Researcher: The surface this antibody Fv is to cover takes in a helix, neighbouring strands and short loops of a bacterial transcription regulator, a PadR N-terminal domain-containing protein.

Target sequence: MEPKREPLTESYFYILLCLYSHANHGYGIMQEAGRLSGGRVKIGSGTMYGAVSNMIKKGWIMESDEESEELQNRGQGVKKKQYVLTGEGRRILEEEILRLTELLESAEKVTGSRPLH

Starting binder: VH: DVQLQESGPSLVKPSQTLSLTCSVTGDLISSDFWSWIRKFPGNRLEYMGYVYNEEDLYYNPSLKSRISITRDTSKNQYYLDLNSVTTEDTATYYCANLDSDYWGQGTLVTVSA VL: DIVLTQSPATLSVTPGNSVSLSCRASQSKRLIIHWYQQKSHESPRLLIKYRRFLASGIPSRFRGRGRGTRFRLSINSVETEDFGMYFCQQASIDDNTFGGGTKLEIK

Computed backbone of the complex, before any changes:
Amino acid sequence: MEPKREPLTESYFYILLCLYSHANHGYGIMQEAGRLSGGRVKIGSGTMYGAVSNMIKKGWIMESDEESEELQNRGQGVKKKQYVLTGEGRRILEEEILRLTELLESAEKVTGSRPLH
Amino acid sequence: DVQLQESGPSLVKPSQTLSLTCSVTGDLISSDFWSWIRKFPGNRLEYMGYVYNEEDLYYNPSLKSRISITRDTSKNQYYLDLNSVTTEDTATYYCANLDSDYWGQGTLVTVSA
Amino acid sequence: DIVLTQSPATLSVTPGNSVSLSCRASQSKRLIIHWYQQKSHESPRLLIKYRRFLASGIPSRFRGRGRGTRFRLSINSVETEDFGMYFCQQASIDDNTFGGGTKLEIK
């Protein structure tokens, strides 16, 4: 049974996208989301905390057992929480990517783009 | 620049365990999708599985009773063990991170008596 | 289990002409489809992610499309560097298979 697709907010989308390839800190996610969106999506700390808490409750992300590897590698001893994408979180992100892809395909058929079919 | 390199035997006898190492340079192995893929004579590719971390891994169901994929972050390496090999396991084996499109050069392993 | 059937097995083309390679899935699901190129004695190289996204460094003459059970990779104006094997992949954390491949060769 395929899960029901709900559109993600852009903040949720960029948070999951920033965790696609590796674990990341909350601050790193906020910076990367800004960079990926060309500055259009700015996730403030309050929004970030709320989104992360909700995504953890949904099982889409989790706190990493490998705390702050960058800080540990530099020998600073300061630990910051990292987040990782869970299998369910990755499935949610990939379903959103496919949803957006299908929307673009539909738009191309209507707006006069000649498909290569 | 991230590089992956397979190492291990090029010849393995039937019924033995095939053990390969993937050494990663240019970045640290962290929780991420570290995969093994093999290419059979005739150019068919088979996805074998991944290790993400010690609690999150995947094995192709056709191999699941014979395969183990593990990692060692202190050596920046991850491993393939394939038990009870037969001549049908003769292939070129690749380590890869598919999300980043990093591939090793591939190593041919021949299973022969 | 999803089976991906690629056709044709071999496709001969004169450089400058365009081609379309087919990948058909055995089941109609919301499939994550990627495409790879592999030249002789090289590792595979990602061309297309998520049915249509060009991978980094891939020229725009490559295009992916498809929905349901039918997916295609198009190459406009084939160049001599494009000859080799092409694979589609259905990729997810829980379900991952490759197609049998199409060999693109000079006519």

Modeller: Every structure here is modelled, and every verdict on binding comes from calculation rather than experiment. H: and L: mark the binder's heavy and light chains, and residues without a prefix are the target's. Numbering runs sequentially along each chain, not by an antibody scheme. Each round is built on, and compared with, the best design so far.

Researcher: What does H:F33Q do in CDR-H1?

Modeller: It is predicted to leave binding about the same. Neither the aromatic ring nor the polar amide yields a reliable placement on the target, so there are no contacts to interpret. H:Phe33 stays.

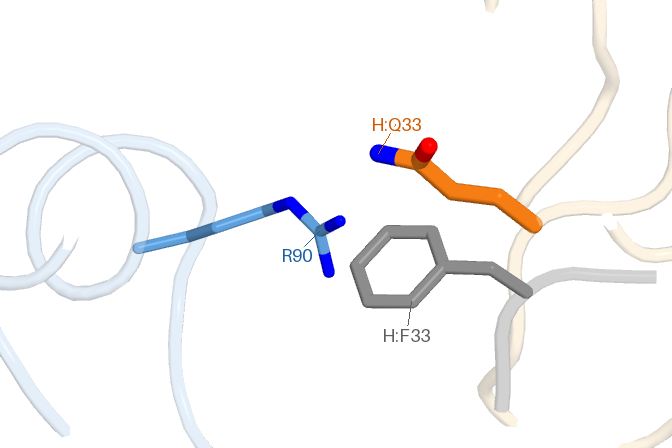
H:F33Q near Arg90, with the old side chain gray, the new one orange and target residues blue. In every panel, a dashed line is a polar contact in that particular model; the discussion ignores those that don't recur across predictions.

Researcher: And L:R30Y, in CDR-L1?

Modeller: That is predicted to diminish binding. A positive charge gives way to a ring, but the binder's position is uncertain with either, so contacts cannot say why. L:Arg30 remains.

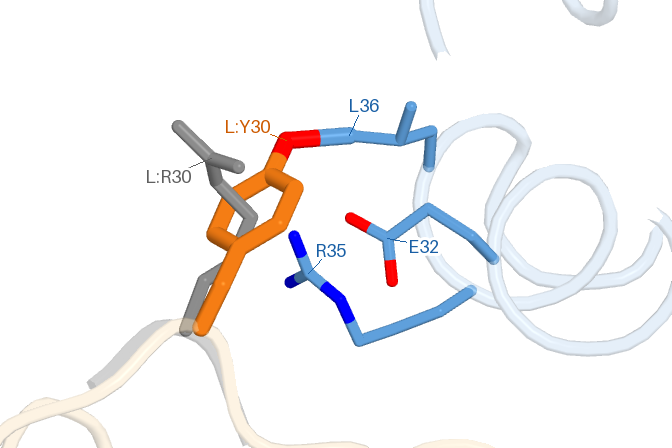
L:R30Y near Glu32, Arg35 and Leu36, with the old binder laid onto the new pose.

Researcher: What about H:D99N in CDR-H3?

Modeller: This substitution is predicted to boost binding, and it is carried forward. The model now settles on a placement, with H:Asn99 resting against Tyr20 and hydrogen bonding to that residue, including its backbone, and to Arg90. Unlike charged aspartate, asparagine can donate a hydrogen bond to a backbone carbonyl, which may be what suits this spot.

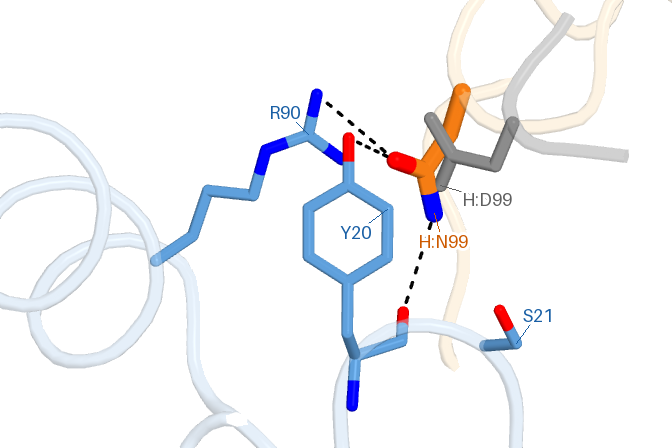
H:D99N with Tyr20, Ser21 and Arg90.

Researcher: How does H:L28S fare in CDR-H1?

Modeller: Predicted binding is essentially unchanged. Neither the hydrophobic leucine nor the small, polar serine keeps a lasting contact with the target, so H:Leu28 stays.

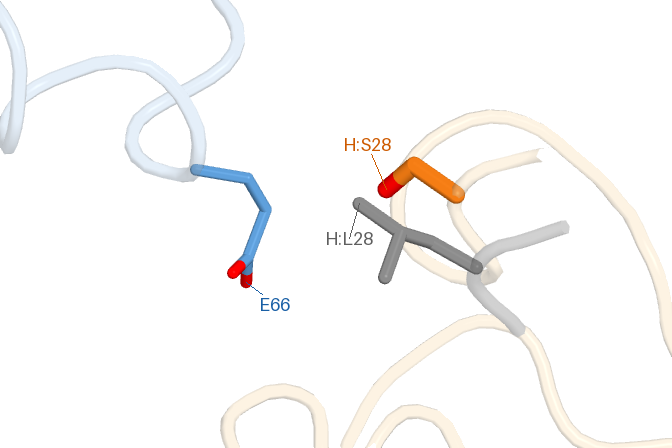
H:L28S near Glu66.

Researcher: What happens with L:R52M in CDR-L2?

Modeller: It is predicted neither to boost nor to diminish binding. L:Arg52 lies against Thr101 and Leu104 and forms a salt bridge with Glu108. Methionine loses the bridge but packs against Thr101 and Pro115, while L:Arg63 meets Arg114. The new packing may offset the loss. Arginine is retained.

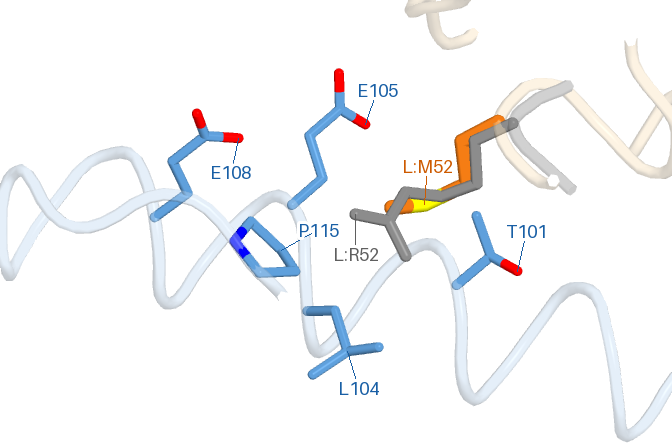
L:R52M with Thr101, Leu104, Glu105, Glu108 and Pro115.

Researcher: And H:D32T in CDR-H1?

Modeller: It is predicted to boost binding greatly, and joins H:D99N in the best design so far. The aspartate only grazes Ser21, whereas threonine hydrogen bonds to the Ser21 backbone and packs against His22. Next door, H:Ser31 gains packing with His22 and a backbone-to-backbone hydrogen bond with Ala23. H:Tyr52 picks up Met62, though its bond to the Leu85 backbone goes, as does that of H:Asn99 to Arg90. A compact, neutral side chain probably lets the two loops lie close together.

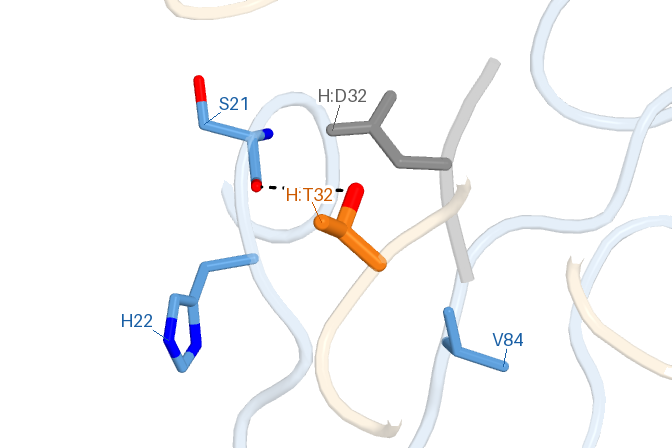
H:D32T with Ser21, His22 and Val84.

Researcher: Does H:L28S behave differently on this background?

Modeller: Again, predicted binding hardly moves. Leucine has no persistent partner and serine merely brushes Glu66, which suggests a peripheral position. The substitution is not adopted.

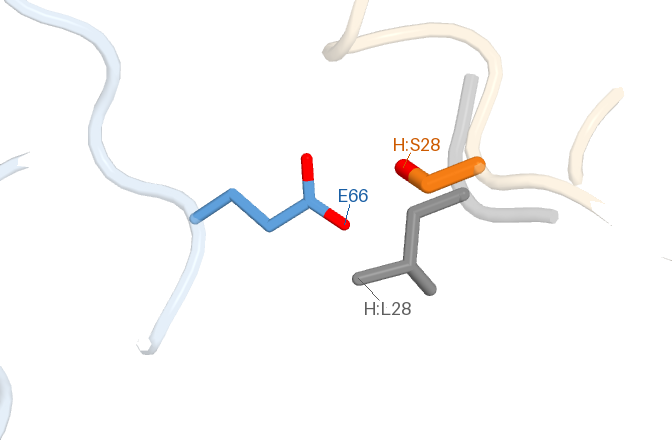
H:L28S beside Glu66.

Researcher: What about L:R30Q?

Modeller: Binding is predicted to hold level. L:Arg30 packs against Leu98 and Arg99 and pairs with the charge of Glu102, while neutral glutamine keeps only Leu98. That salt bridge appears dispensable, but with no gain, arginine stays.

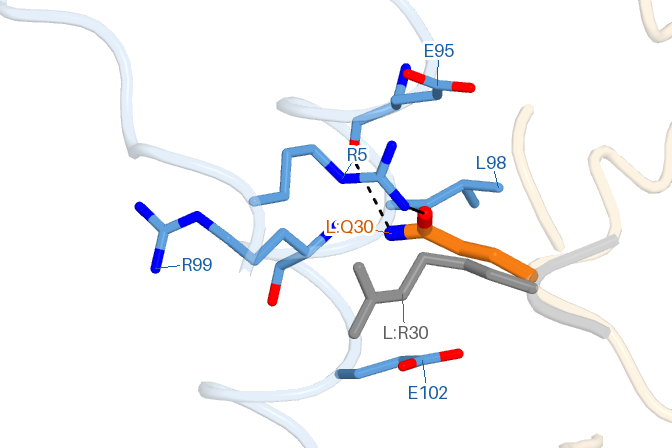
L:R30Q with Arg5, Glu95, Leu98, Arg99 and Glu102.

Researcher: How does H:S31G/F33Y do?

Modeller: The pair is predicted to diminish binding sharply and is dropped. Glycine gives up serine's packing with His22 and the backbone bond to Ala23. Tyrosine only skims Thr86, Gly87 and Arg90, where phenylalanine sits against Arg90. H:Tyr52 also loses Met62, Ser64 and Val84. A more flexible backbone or the added hydroxyl could unseat the loop, but their effects cannot be separated here.

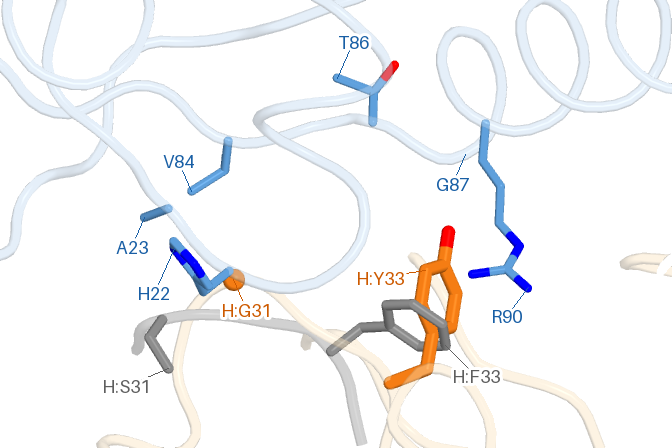
H:S31G/F33Y with His22, Ala23, Val84, Thr86, Gly87 and Arg90.

Researcher: And H:T32N on its own?

Modeller: Asparagine is predicted to diminish binding, so H:Thr32 stays. The bond to the Ser21 backbone survives, but the packing against His22 disappears, along with the hold of H:Ser31 on His22 and Ala23. Since both aspartate and asparagine fall short of threonine, neutrality alone seems insufficient, and threonine's branched shape probably matters too.

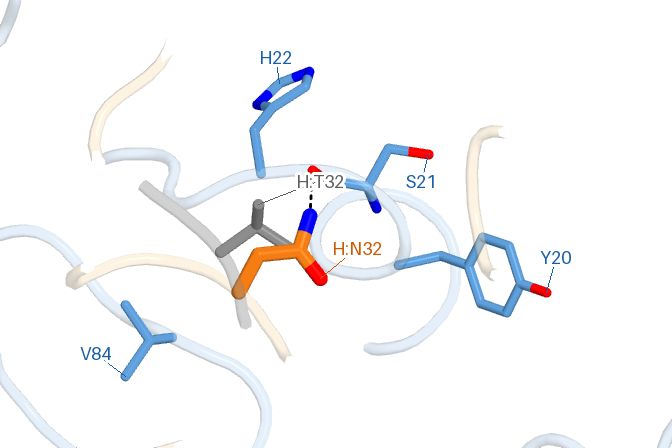
H:T32N with Tyr20, Ser21, His22 and Val84.

Researcher: What does L:A91G do in CDR-L3?

Modeller: No real change in binding is predicted. Alanine makes only glancing contact with Glu94, and glycine with Arg90 and Glu94, so the methyl group seems to contribute little. Alanine remains.

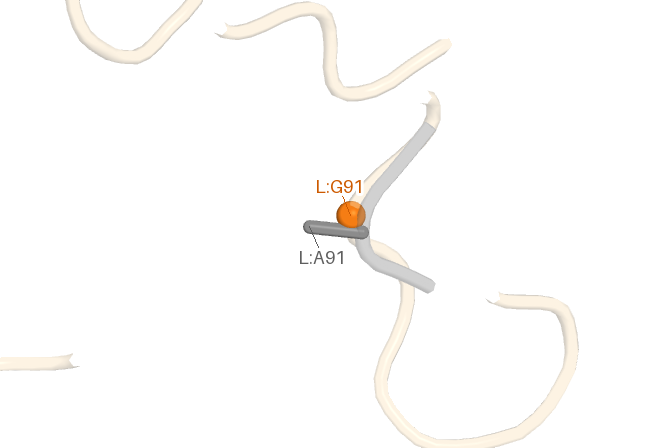
L:A91G, with no target residue close enough to be drawn.

Researcher: And L:I32L in CDR-L1?

Modeller: The two isomers come out alike in predicted binding. Both pack against Glu94 and Leu98. Nearby, L:Arg51 trades its Leu98 contact for a salt bridge with Glu105, and L:Arg52 leaves Thr101, with no net benefit. Isoleucine is kept.

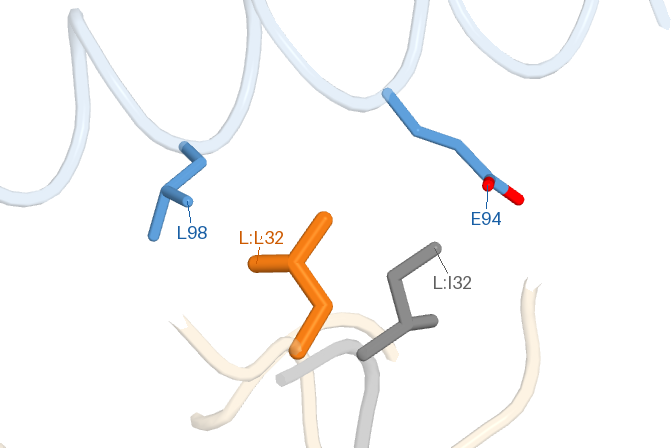
L:I32L with Glu94 and Leu98.

Researcher: What about H:Y50R/S100V, in CDR-H2 and CDR-H3?

Modeller: Together they are predicted to diminish binding, and neither is kept. H:Tyr50 packs against Arg90 and hydrogen bonds to it, whereas arginine finds no stable partner. Valine, like serine, only grazes Ser21. Losing the ring and putting a positive charge near Arg90 is a plausible cause, though neither substitution is isolated.

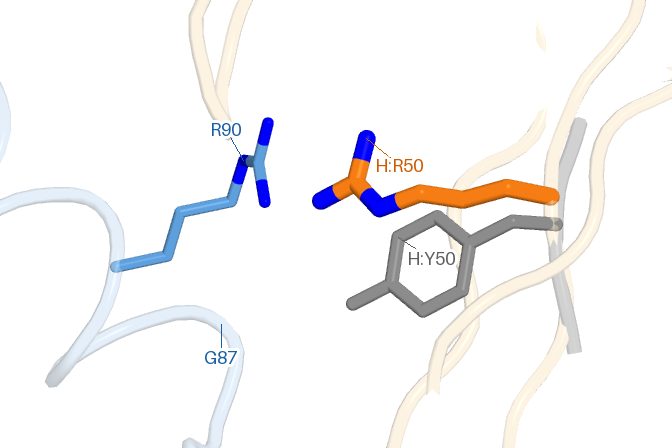
H:Y50R with Gly87 and Arg90.

Researcher: How about H:Y52L/L:I93Y, in CDR-H2 and CDR-L3?

Modeller: This combination is predicted to boost binding, and both substitutions go forward. H:Tyr52 packs against Met62 and Val84 and hydrogen bonds to Ser64 and the Asp65 backbone. Leucine gives up those bonds, keeps the packing and adds Thr86. L:Ile93 rests on Gly87 and Arg91, while tyrosine only brushes Arg91. Elsewhere, H:Ser31 gains packing with Ala23 and H:Asn99 bonds to Arg90 again, though H:Asp56 leaves Thr86 and H:Arg71 loses its salt bridge with Asp65. Leucine may fit the largely hydrophobic strand surface more snugly, but the credit belongs to the pair.

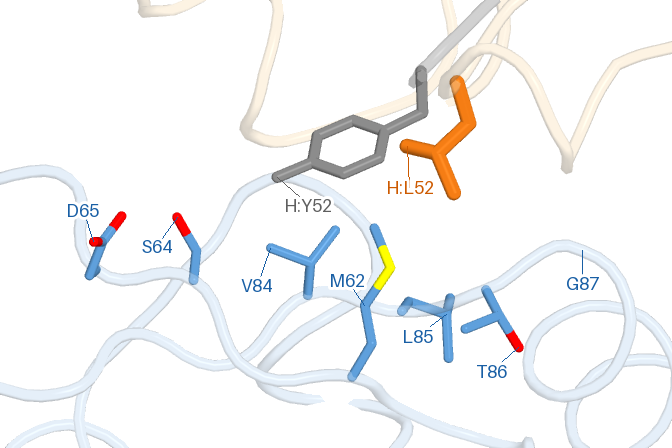
H:Y52L with Met62, Ser64, Asp65, Val84, Leu85, Thr86 and Gly87.

Researcher: What comes of H:S30R/D56T, in CDR-H1 and CDR-H2?

Modeller: These are predicted to diminish binding and are set aside. H:Ser30 hydrogen bonds to Glu66, while arginine bonds to and packs against His22 instead. H:Asp56 hydrogen bonds to the Gly87 backbone, while threonine lies against Met62. H:Ser31 shifts its packing from His22 and Ala23 to Val84 and bonds to Glu66, and H:Leu52 loses Thr86. The new contacts apparently fail to repay the displaced ones, and either substitution could be responsible.

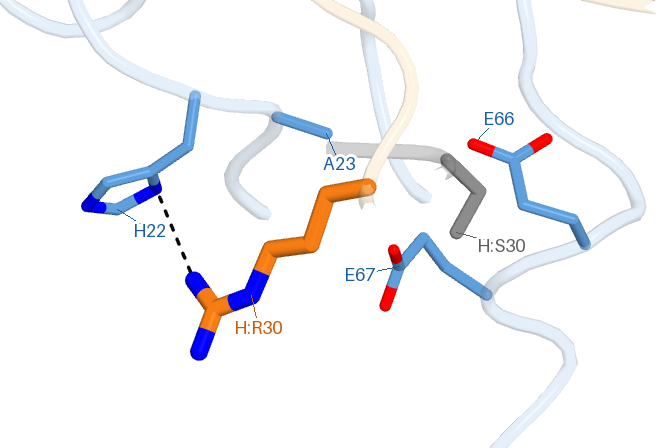
H:S30R with His22, Ala23, Glu66 and Glu67, the old binder laid onto the new pose.

Researcher: And H:F33Y/L:Y50L, in CDR-H1 and CDR-L2?

Modeller: The prediction is for diminished binding, so both original residues stay. H:Phe33 now packs against Leu85, Thr86, Gly87 and Arg90, of which tyrosine keeps only Arg90. L:Tyr50 hydrogen bonds to Tyr20 and Glu94 and packs against both and Ile97. Leucine, lacking a hydroxyl, retains just the packing with Glu94 and Ile97. H:Leu52 also loses Met62 and Thr86, and new CDR-H1 bonds to His22 do not appear to compensate. Both rounds containing H:F33Y fare poorly, but each includes another substitution, so the case against it is only suggestive.

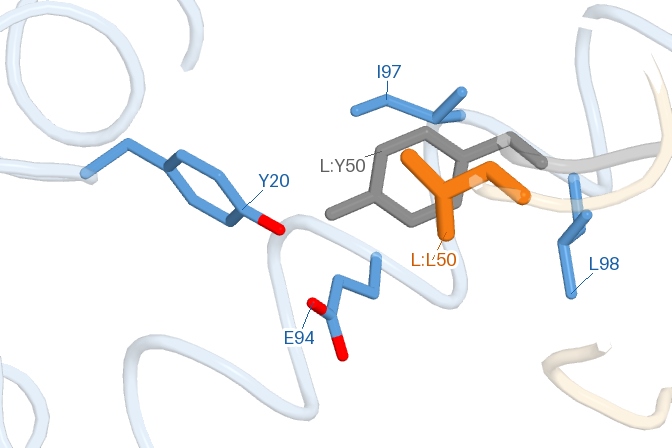
L:Y50L with Tyr20, Glu94, Ile97 and Leu98.

Researcher: What does L:L31V/I32H do in CDR-L1?

Modeller: It leaves predicted binding about where it is. Valine, like leucine, scarcely reaches Leu98. Histidine preserves isoleucine's packing against Glu94 and Leu98 and adds a hydrogen bond to the Glu94 backbone, while L:Arg30 loses Arg99. An extra hydrogen bond need not bring a gain, and the pair is not adopted.

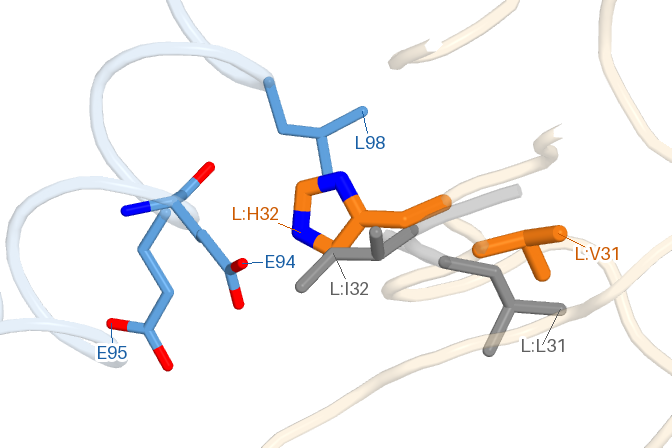
L:L31V/I32H with Glu94, Glu95 and Leu98.

Researcher: And H:S100A in CDR-H3?

Modeller: Its predicted effect on binding is negligible. Serine's faint contact with Ser21 disappears. H:Leu98 gains packing with Arg90 as H:Phe33 loses it, H:Asn99 gains a bond to Tyr20, and H:Leu52 leaves Thr86. These shifts seem to balance, and serine stays.

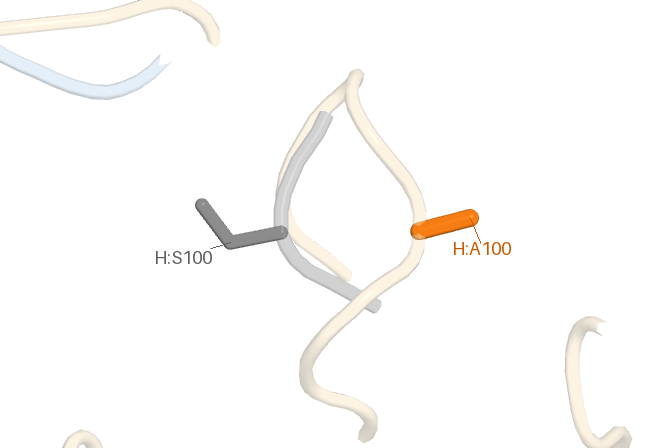
H:S100A, with the old binder laid onto the new pose and no target residue close enough to be drawn.

Researcher: Which design comes out best overall?

Modeller: The one carrying H:D32T/Y52L/D99N and L:I93Y. It is predicted to bind far better than the starting design, and its interface is modelled with confidence.

Final binder: VH: DVQLQESGPSLVKPSQTLSLTCSVTGDLISSTFWSWIRKFPGNRLEYMGYVLNEEDLYYNPSLKSRISITRDTSKNQYYLDLNSVTTEDTATYYCANLNSDYWGQGTLVTVSA VL: DIVLTQSPATLSVTPGNSVSLSCRASQSKRLIIHWYQQKSHESPRLLIKYRRFLASGIPSRFRGRGRGTRFRLSINSVETEDFGMYFCQQASYDDNTFGGGTKLEIK

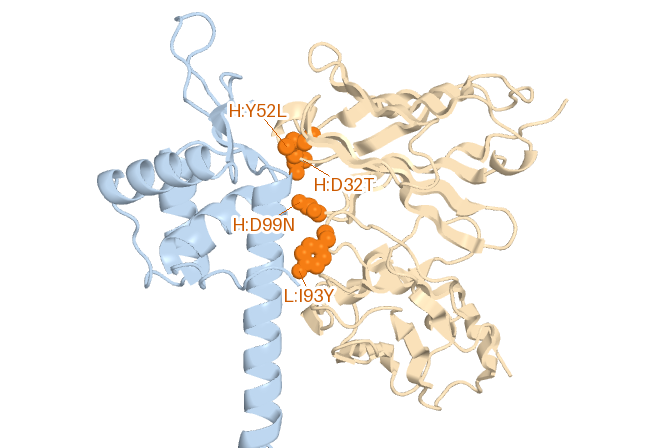
The whole final complex, with the target pale blue, the binder pale orange and the side chains that differ from the start as orange spheres.

Researcher: So what does this target want from a binder?

Modeller: The predictions most clearly favor small, neutral hydrogen-bonding side chains against the stretch from Tyr20 to Ala23. H:Asn99 engages the Tyr20 backbone and H:Thr32 the Ser21 backbone, while H:Ser31 lies along His22 and Ala23. Avoid aspartate at H:32 and H:99, and asparagine at H:32.

Along the strands, they favor hydrophobic packing, with H:Leu52 on Met62, Val84 and Thr86, and H:Phe33 spanning Leu85 to Arg90. They also favor keeping the hydrogen bonds of H:Ser30 to Glu66, H:Asp56 to Gly87, and L:Tyr50 to Tyr20 and Glu94, and keeping tyrosine rather than arginine at H:50. This evidence comes from paired substitutions, as does the caution against glycine at H:31 and tyrosine at H:33.

On the helix, L:32 needs only a side chain that covers Glu94 and Leu98, and isoleucine, leucine and histidine all serve. Light-chain arginines pair with Glu102 and Glu108, yet the salt bridge from either L:Arg30 or L:Arg52 can go with little predicted cost. Above all, the predictions favor a close fit of the heavy-chain loops against the target's loop and strands.